Q: The target is a DNA-binding XRE family transcriptional regulator from Sphingobacterium.

Its sequence is: MKIGNTIKGLRKSQGLNQSELSEKAGITQTALSQIEGNKKFPSQNTLEAISAALGVTNAAIYIMSATVDDVPAENRETFKKVYPSLKNMLEELFIS

The starting nanobody is: EVQLVESGGGLVQAGGSLRLSCVASGITFFGRNTAWYRQPPGNERDWVATINYRGTYYADSVKGRFTVSRDNAKNTLYLQMNSLEPEDTATYYCWDAKKKIWGQGTLVTVSS

Structure prediction before any mutation:
């Protein structure tokens, strides 16, 4: 799970630079850069501030960040088949 | 086809007010992550304000002066701009995060 990649992707899709998102979320640009680079895992409060600023929830961040490596080996083929559709459905509910 | 059409721009003196409108077609604004951006003459497009289902957000340069809102019955996003300064001179654009589309823009000129 790499939530930094998801946060960076959402930020860029909204046309925001790091300074603007960090301002929006009430954190430092350095903290945001470290989080987006997967160098630090955000606290629950920091993640909530970022997700609120992006118009999503913590749950949406986690769901969009899931990879096949997060799944037990016996379920990975099922994950590959199901997750793209499930992710799209959840994005429709939690984004926009 | 999804379209965003901005209006309400014009010439205004410093200290004045304008209200910009963005009418959407092909989508419903209710609950969407939408924003206003502006492009000053000869400069890059800058973020101004966002409204999403979690709340409203503003760039520091416009906080306390600008208010973003929406009228769901008219499918319209608004930007109320008060205490305008010459530095607010720009083409203002409406943007929808999910469709990743821009309007054509409306020019605001603030004279001193």
């Amino acid at each position: 799970m790499k939530i930094g990649n998801t946060i960076k992707g959402l930020r860029k899709s909204q046309g925001l630079n790091q300074s603007e998102l960090s301002e929006k979320a009430g954190i430092t640009q350095t903290a945001l850069s470290q989080i987006e680079g997967n160098k630090k895992f955000p606290s629950q409060n920091t993640l909530e501030a970022i997700s609120a600023a992006l118009g999503v929830t913590n749950a949406a961040i986690y769901i969009m960040s899931a990879t096949v490596d997060d799944v037990p080996a016996e379920n990975r083929e099922t994950f590959k088949k199901v997750y793209p559709s499930l992710k799209n459905m959840l994005e429709e509910l939690f984004i926009s | 086809e999804v379209q965003l059409v901005e209006s309400g721009g014009g010439l205004v003196q410093a200290g004045g007010s304008l209200r910009l409108s963005c009418v959407a077609s092909g989508i419903t604004f209710f609950g969407r992550n939408t924003a206003w951006y502006r492009q000053p003459p000869g400069n890059e497009r800058d973020w101004v304000a966002t409204i999403n289902y979690r709340g409203t957000y503003y760039a520091d340069s416009v906080k306390g002066r600008f208010t973003v809102s929406r009228d769901n019955a008219k499918n319209t996003l608004y930007l109320q701009m008060n205490s305008l300064e010459p530095e607010d001179t720009a083409t203002y654009y409406c943007w929808d995060a999910k469709k990743k589309i821009w309007g054509q823009g409306t020019l605001v000129t603030v004279s001193s």

A: Every structure and every shift in binding discussed here is computed, and none is measured.

Q: Numbering sequentially along each chain, what does p.Thr50Tyr + p.Tyr57Asp do in the binder's CDR2?

A: Predicted affinity falls, so the start remains the running best. Binder Thr50 hydrogen-bonds to target Lys24, while binder Tyr57 lies against target Lys24 and Ala53 and bonds to the Ala52 backbone. The mutant cannot be placed reliably, and neither edit can be singled out.

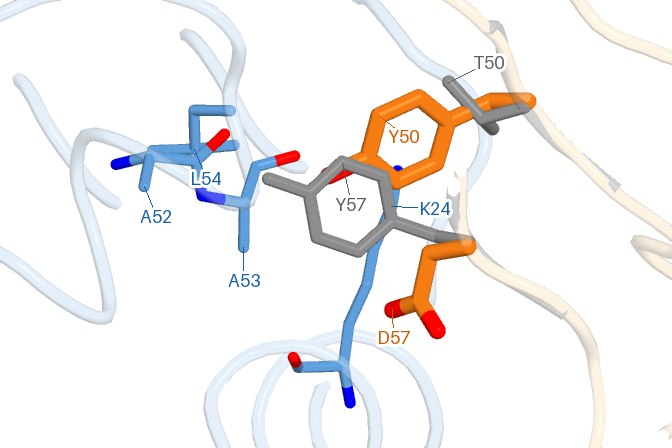
Binder p.Thr50Tyr + p.Tyr57Asp is overlaid on the earlier pose, with old side chains gray, new ones orange, and target Lys24, Ala52, Ala53 and Leu54 blue. These views use one predicted model apiece and draw its polar contacts as dashes; the text follows the consensus of the predictions, so the two can differ.

Q: What about p.Tyr53Phe + p.Tyr57Phe, in the same loop?

A: The modelled interface improves, making this the running best. Both rings lose a hydroxyl. Binder Phe53 keeps target Gly55 and Val56 and adds Thr57. Binder Phe57 gives up the backbone bond but rests against target Lys24, Ala52 and Ala53, and binder Arg54 gains a hydrogen bond to target Ser51. The loop may settle more snugly.

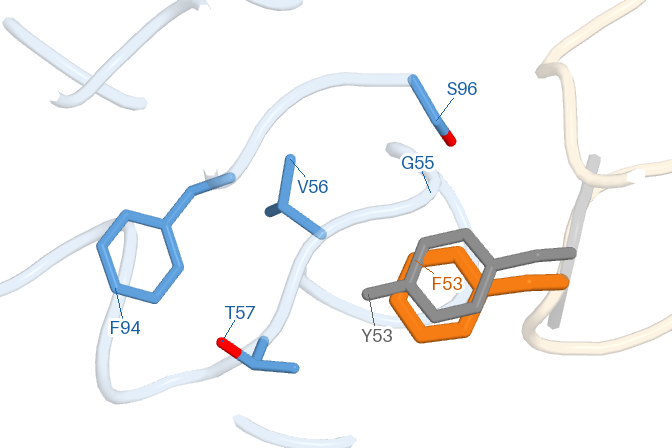
Binder p.Tyr53Phe is shown beside target Gly55, Val56 and Thr57.

Q: How does p.Asn33Gln + p.Phe57Leu fare on that background?

A: It brings a large predicted loss. In CDR1, binder Asn33 hydrogen-bonds to the backbones of target Leu54 and Ser96. Glutamine may be too long there, and leucine removes the ring lying on target Lys24, but the mutant's pose is too uncertain to show either effect.

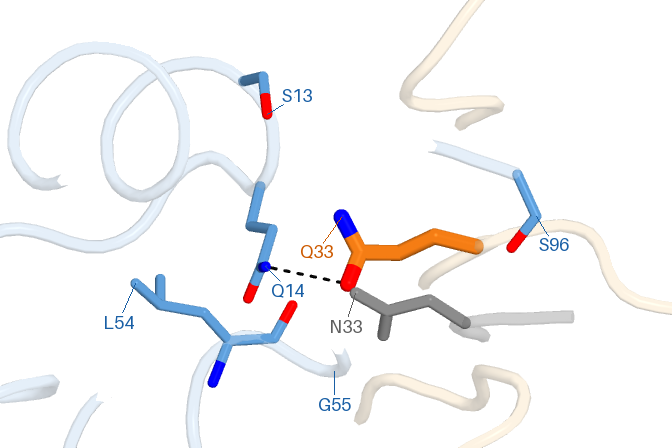
Binder p.Asn33Gln appears with target Gln14, Leu54 and Ser96.

Q: And p.Asn52Tyr + p.Lys100Thr, in CDR2 and CDR3?

A: Predicted affinity falls sharply. Binder Asn52 bonds to the backbone of target Ala52 and sits against Gly55, whereas binder Lys100 only grazes target Ser13. Crowding by tyrosine is plausible, though no dependable pose supports it.

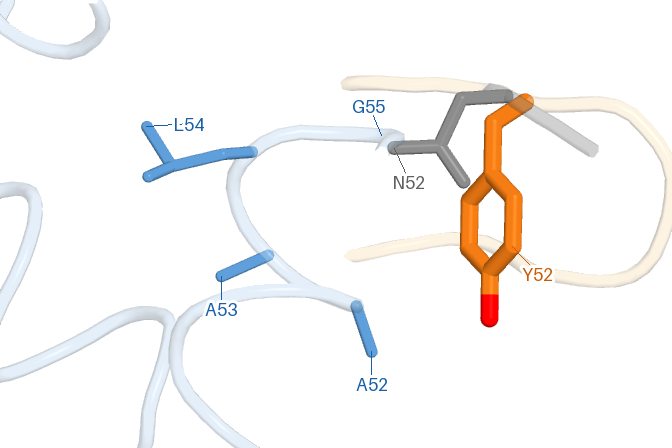
Binder p.Asn52Tyr is overlaid on the earlier pose near target Ala52 and Gly55.

Q: What happens with p.Ala59Arg, in CDR2?

A: It is computed to be favorable and joins the running best. Like the alanine, the arginine hardly reaches target Glu23, so direct contacts do not explain the gain. A positive charge might offset repulsion between that glutamate and binder Asp60.

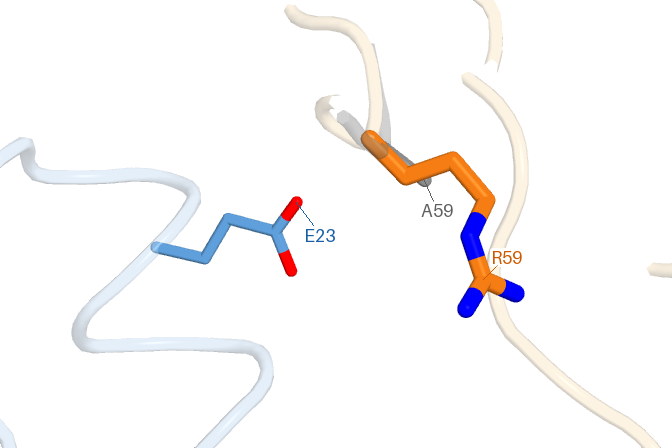
Binder p.Ala59Arg is shown with target Glu23.

Q: What does p.Lys98Asn do in CDR3?

A: The modelled interface deteriorates badly. Binder Lys98 forms a salt bridge with target Glu92 and bonds to its backbone. Asparagine keeps contact with target Ser96 and bonds to the Ile95 backbone, but loses Glu92. Lysine's charge and reach both seem useful here.

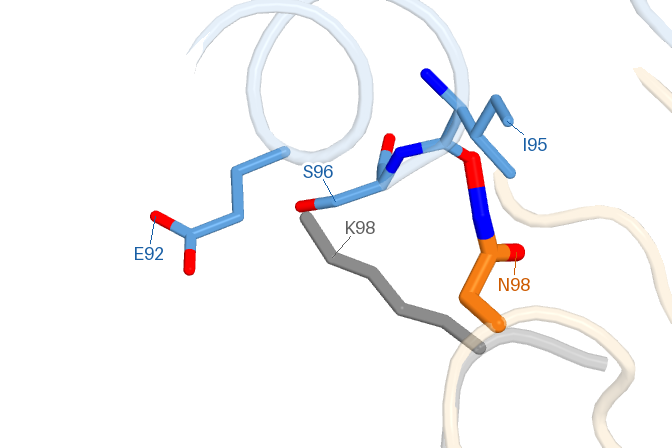
Binder p.Lys98Asn appears beside target Glu92, Ile95 and Ser96.

Q: What about p.Thr50Tyr alone?

A: The predicted loss is large. Tyrosine touches target Leu16 and Lys24 but lacks threonine's hydrogen bond to Lys24. In the binder's framework, Tyr37 loses its bond to target Gln14, and Trp47 loses contacts with target Leu16 and Glu20. New contacts from binder Trp47 and Arg59 to target Glu23, including a salt bridge, do not compensate. The bulky ring probably shifts this whole face.

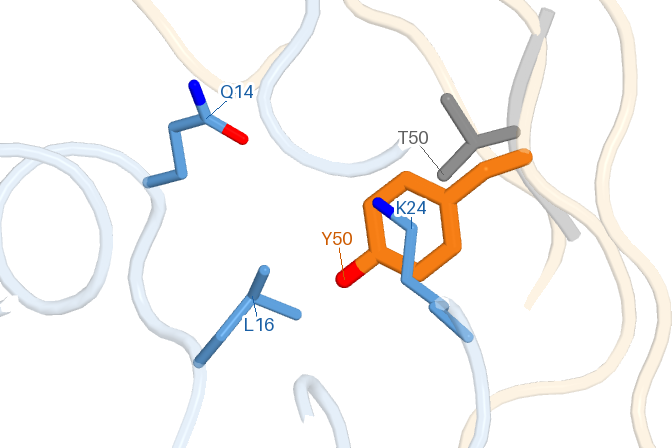
Binder p.Thr50Tyr is drawn with target Gln14, Leu16 and Lys24.

Q: How does p.Phe53Met compare with the running best?

A: It is computed to be unfavorable. The ring covers target Gly55, Val56 and Thr57, while methionine merely brushes Gly55 and Ser96. Although binder Trp95 picks up target Ser13, a flexible chain seems a poorer match for this target loop than a flat ring.

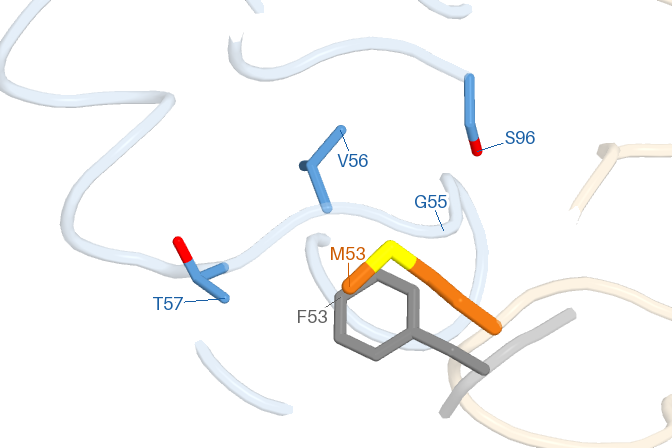
Binder p.Phe53Met is shown near target Gly55, Val56, Thr57 and Ser96.

Q: And p.Gly31Ser + p.Arg32Ile, in CDR1?

A: Predicted affinity falls. Binder Ile32 meets target Ser96 more fully than arginine does, but the backbone bond from binder Gly31 to that serine disappears. Binder Lys98 also loses its contact with target Ser96 and its bond to the Glu92 backbone. These losses apparently outweigh the added packing.

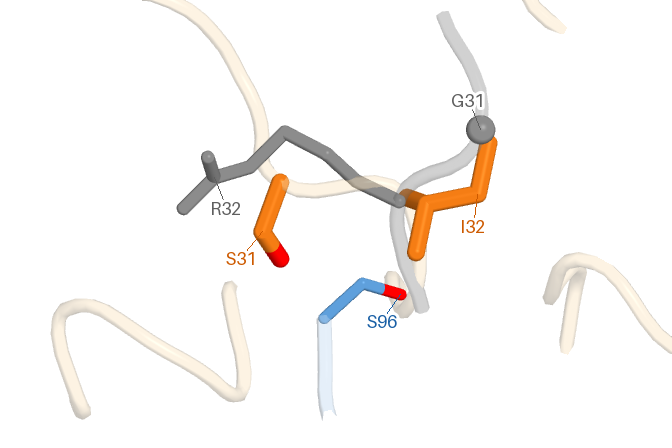
Binder p.Gly31Ser + p.Arg32Ile appears with target Ser96.

Q: What comes of p.Asn33Asp + p.Trp95Ala?

A: The pair is computed to be strongly unfavorable, with no trustworthy pose. Aspartate lacks the amide that probably donates a hydrogen bond to the target's Leu54 backbone, and alanine removes the CDR3 ring resting on target Gln14. Either could be responsible.

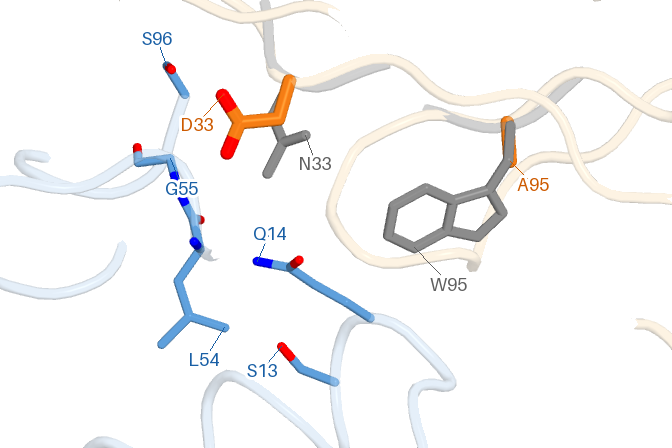
Binder p.Asn33Asp + p.Trp95Ala is overlaid on the earlier pose beside target Gln14, Leu54 and Ser96.

Q: What does p.Phe57Leu do by itself?

A: Predicted affinity drops steeply. Leucine still touches target Lys24 and Ala53 but no longer Ala52. Binder Thr50 stops packing against target Lys24, and binder Trp47 loses its backbone bond to target Glu20, although binder Asp46 also moves clear of that like charge. An aromatic ring here may help seat its neighbors.

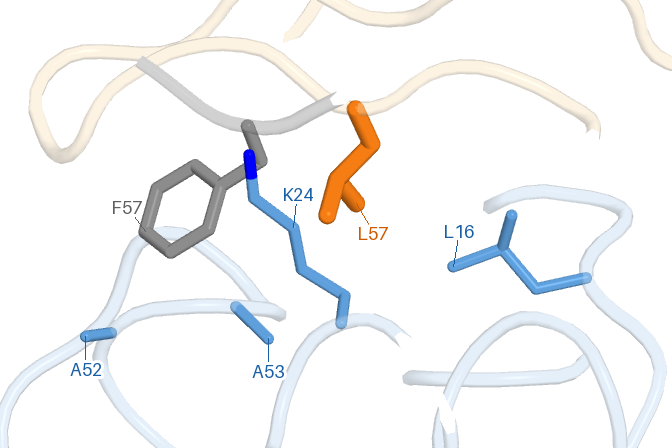
Binder p.Phe57Leu is drawn with target Lys24, Ala52 and Ala53.

Q: And p.Arg54Gln, in CDR2?

A: The modelled interface deteriorates markedly. Glutamine keeps target Ala52 and the bond to the Val56 backbone, but loses the Ser51 hydrogen bond and the Gly55 contact. Arginine's longer, charged side chain appears better able to span this patch.

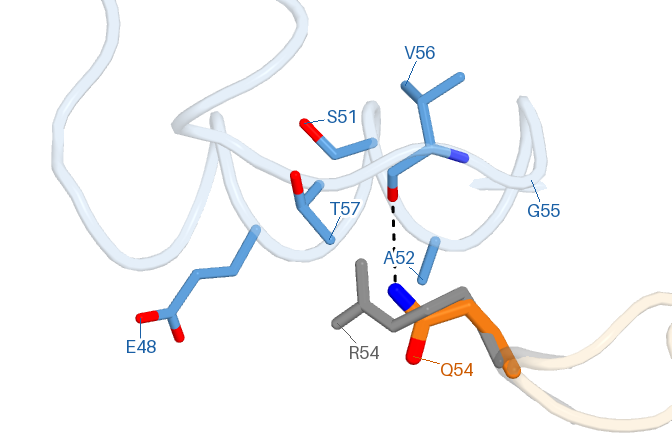
Binder p.Arg54Gln is shown among target Glu48, Ser51, Ala52, Gly55 and Val56.

Q: How about p.Asn33Thr + p.Phe53His?

A: A large predicted loss follows, and the mutant's placement is unresolved. Threonine may be too short to reach the backbone of target Leu54, and histidine may be too polar for the patch around target Val56. The two effects cannot be separated.

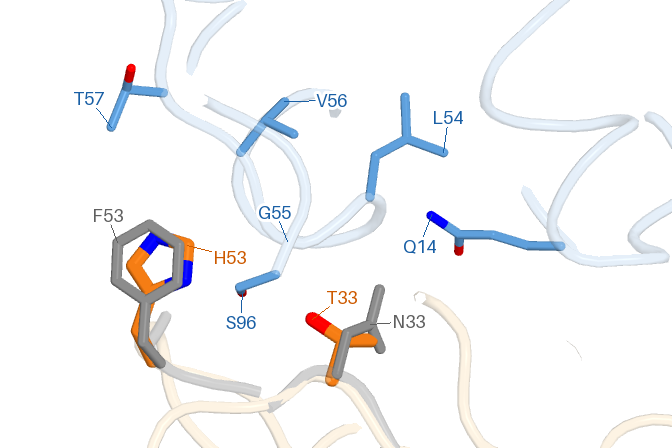
Binder p.Asn33Thr + p.Phe53His is overlaid on the earlier pose near target Leu54, Gly55, Val56 and Ser96.

Q: What about p.Phe57Tyr + p.Lys100Arg?

A: Predicted affinity is about level, so the running best stays. Tyrosine keeps the ring's contacts and restores the bond to the target's Ala52 backbone, while binder Arg100 leans on target Ser13. This suggests that the ring at binder position 57 matters more than its hydroxyl.

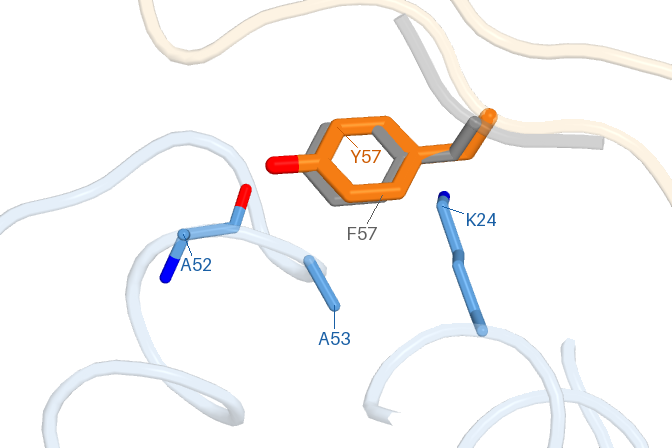
Binder p.Phe57Tyr appears beside target Lys24, Ala52 and Ala53.

Q: What does p.Trp95His + p.Ala97Ser do in CDR3?

A: Predicted affinity rises, and both edits enter the running best. Histidine retains tryptophan's contact with target Gln14, and serine adds one where alanine has no stable partner. A smaller polar ring and a hydroxyl may suit the glutamine, though neither edit is isolated.

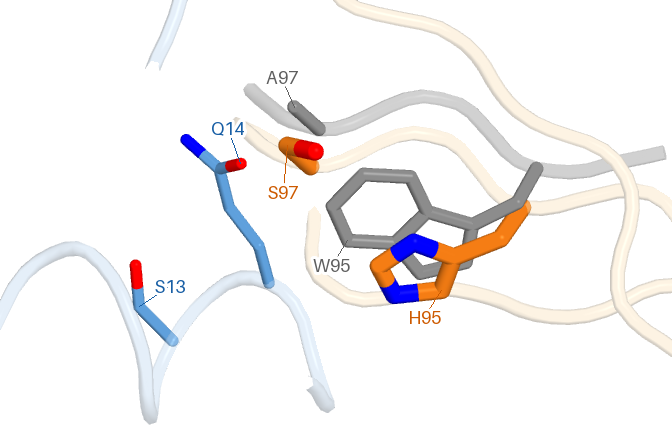
Binder p.Trp95His + p.Ala97Ser is shown with target Ser13 and Gln14.

Q: From there, how does p.Arg32Gln + p.Lys98Phe fare?

A: It is computed to be highly unfavorable. Binder Arg32 only skims target Ser96, but binder Lys98 pairs with target Glu92, bonds to the Ile95 backbone and lies along Ile95 and Ser96. Losing the lysine is the likelier cause, though the mutant has no reliable pose.

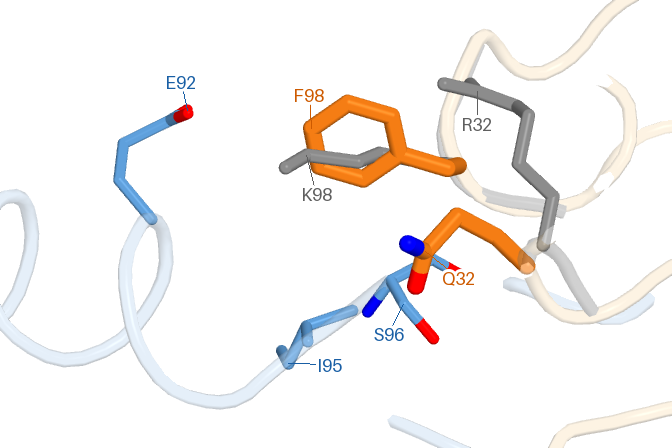
Binder p.Arg32Gln + p.Lys98Phe is overlaid on the earlier pose with target Glu92, Ile95 and Ser96.

Q: And p.Arg54Tyr + p.Lys100Pro?

A: Predicted affinity falls a long way. In the running best, binder Arg54 has a salt bridge to target Glu48 alongside its other contacts, and tyrosine cannot supply that charge. Binder Lys100 scarcely meets target Ser13, but proline could distort CDR3. The new contacts remain uncertain.

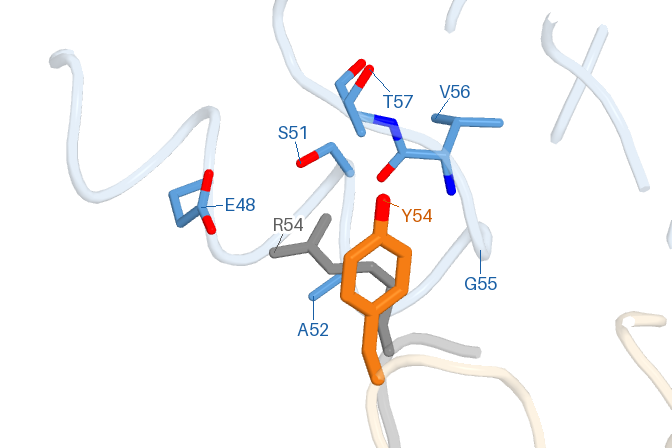
Binder p.Arg54Tyr is overlaid on the earlier pose near target Glu48, Ser51 and Val56.

Q: What happens with p.Gly31Asn?

A: The modelled interface is essentially unchanged, and the edit is not kept. Both residues bond to target Ser96 through their own backbone, which may be why this added side chain matters little.

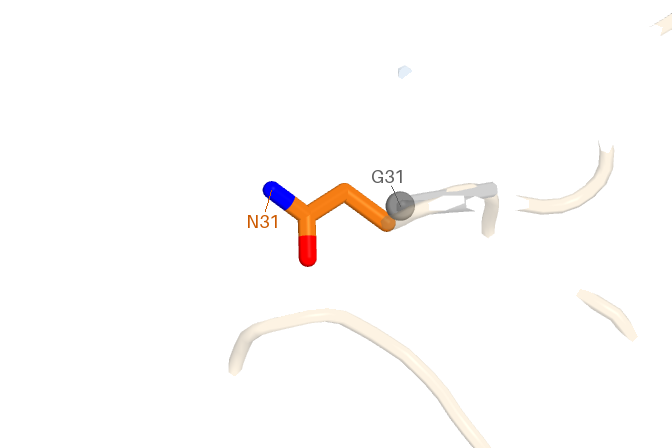
Binder p.Gly31Asn is shown with no target residue close enough to draw.

Q: Which design is best overall?

A: The one carrying p.Tyr53Phe + p.Tyr57Phe + p.Ala59Arg + p.Trp95His + p.Ala97Ser, a large predicted gain over the start with a confidently modelled interface.

Its sequence is: EVQLVESGGGLVQAGGSLRLSCVASGITFFGRNTAWYRQPPGNERDWVATINFRGTFYRDSVKGRFTVSRDNAKNTLYLQMNSLEPEDTATYYCHDSKKKIWGQGTLVTVSS

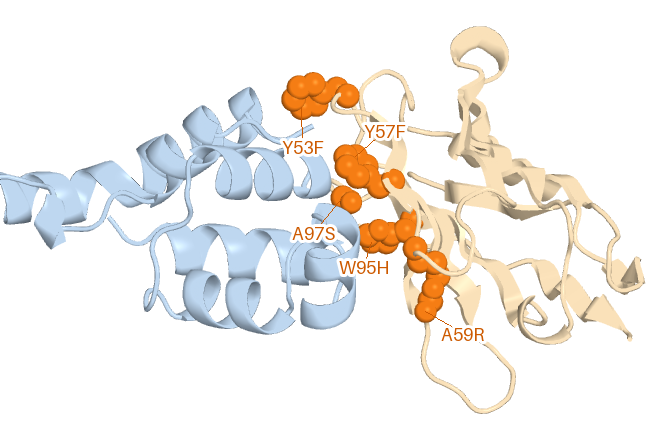
The whole final complex shows the target in pale blue and the binder in pale orange, with side chains that differ from the start as orange spheres.

Q: What does this target want from a binder?

A: The predictions favor CDR2 rings against the target's Ala52 to Thr57 stretch and Lys24: phenylalanine at binder position 53, and phenylalanine or probably tyrosine at 57. They favor long, positive side chains near the target's glutamates, with binder Arg54 at Glu48, binder Lys98 at Glu92 and, more loosely, binder Arg59 near Glu23. The binder's polar His95 and Ser97, as a pair, suit target Gln14.

They also favor keeping the binder's compact Thr50 on target Lys24, and its framework Tyr37 and Trp47 on target Leu16. Binder Asn33 and Asn52 bond to the target's backbone and seem worth keeping, though that evidence comes only from paired edits. In the binder, the predictions argue against a bulky ring at 50, non-aromatic replacements at 53 or 57, neutral residues at 54 or 98, and CDR1 changes that break the backbone bond to target Ser96.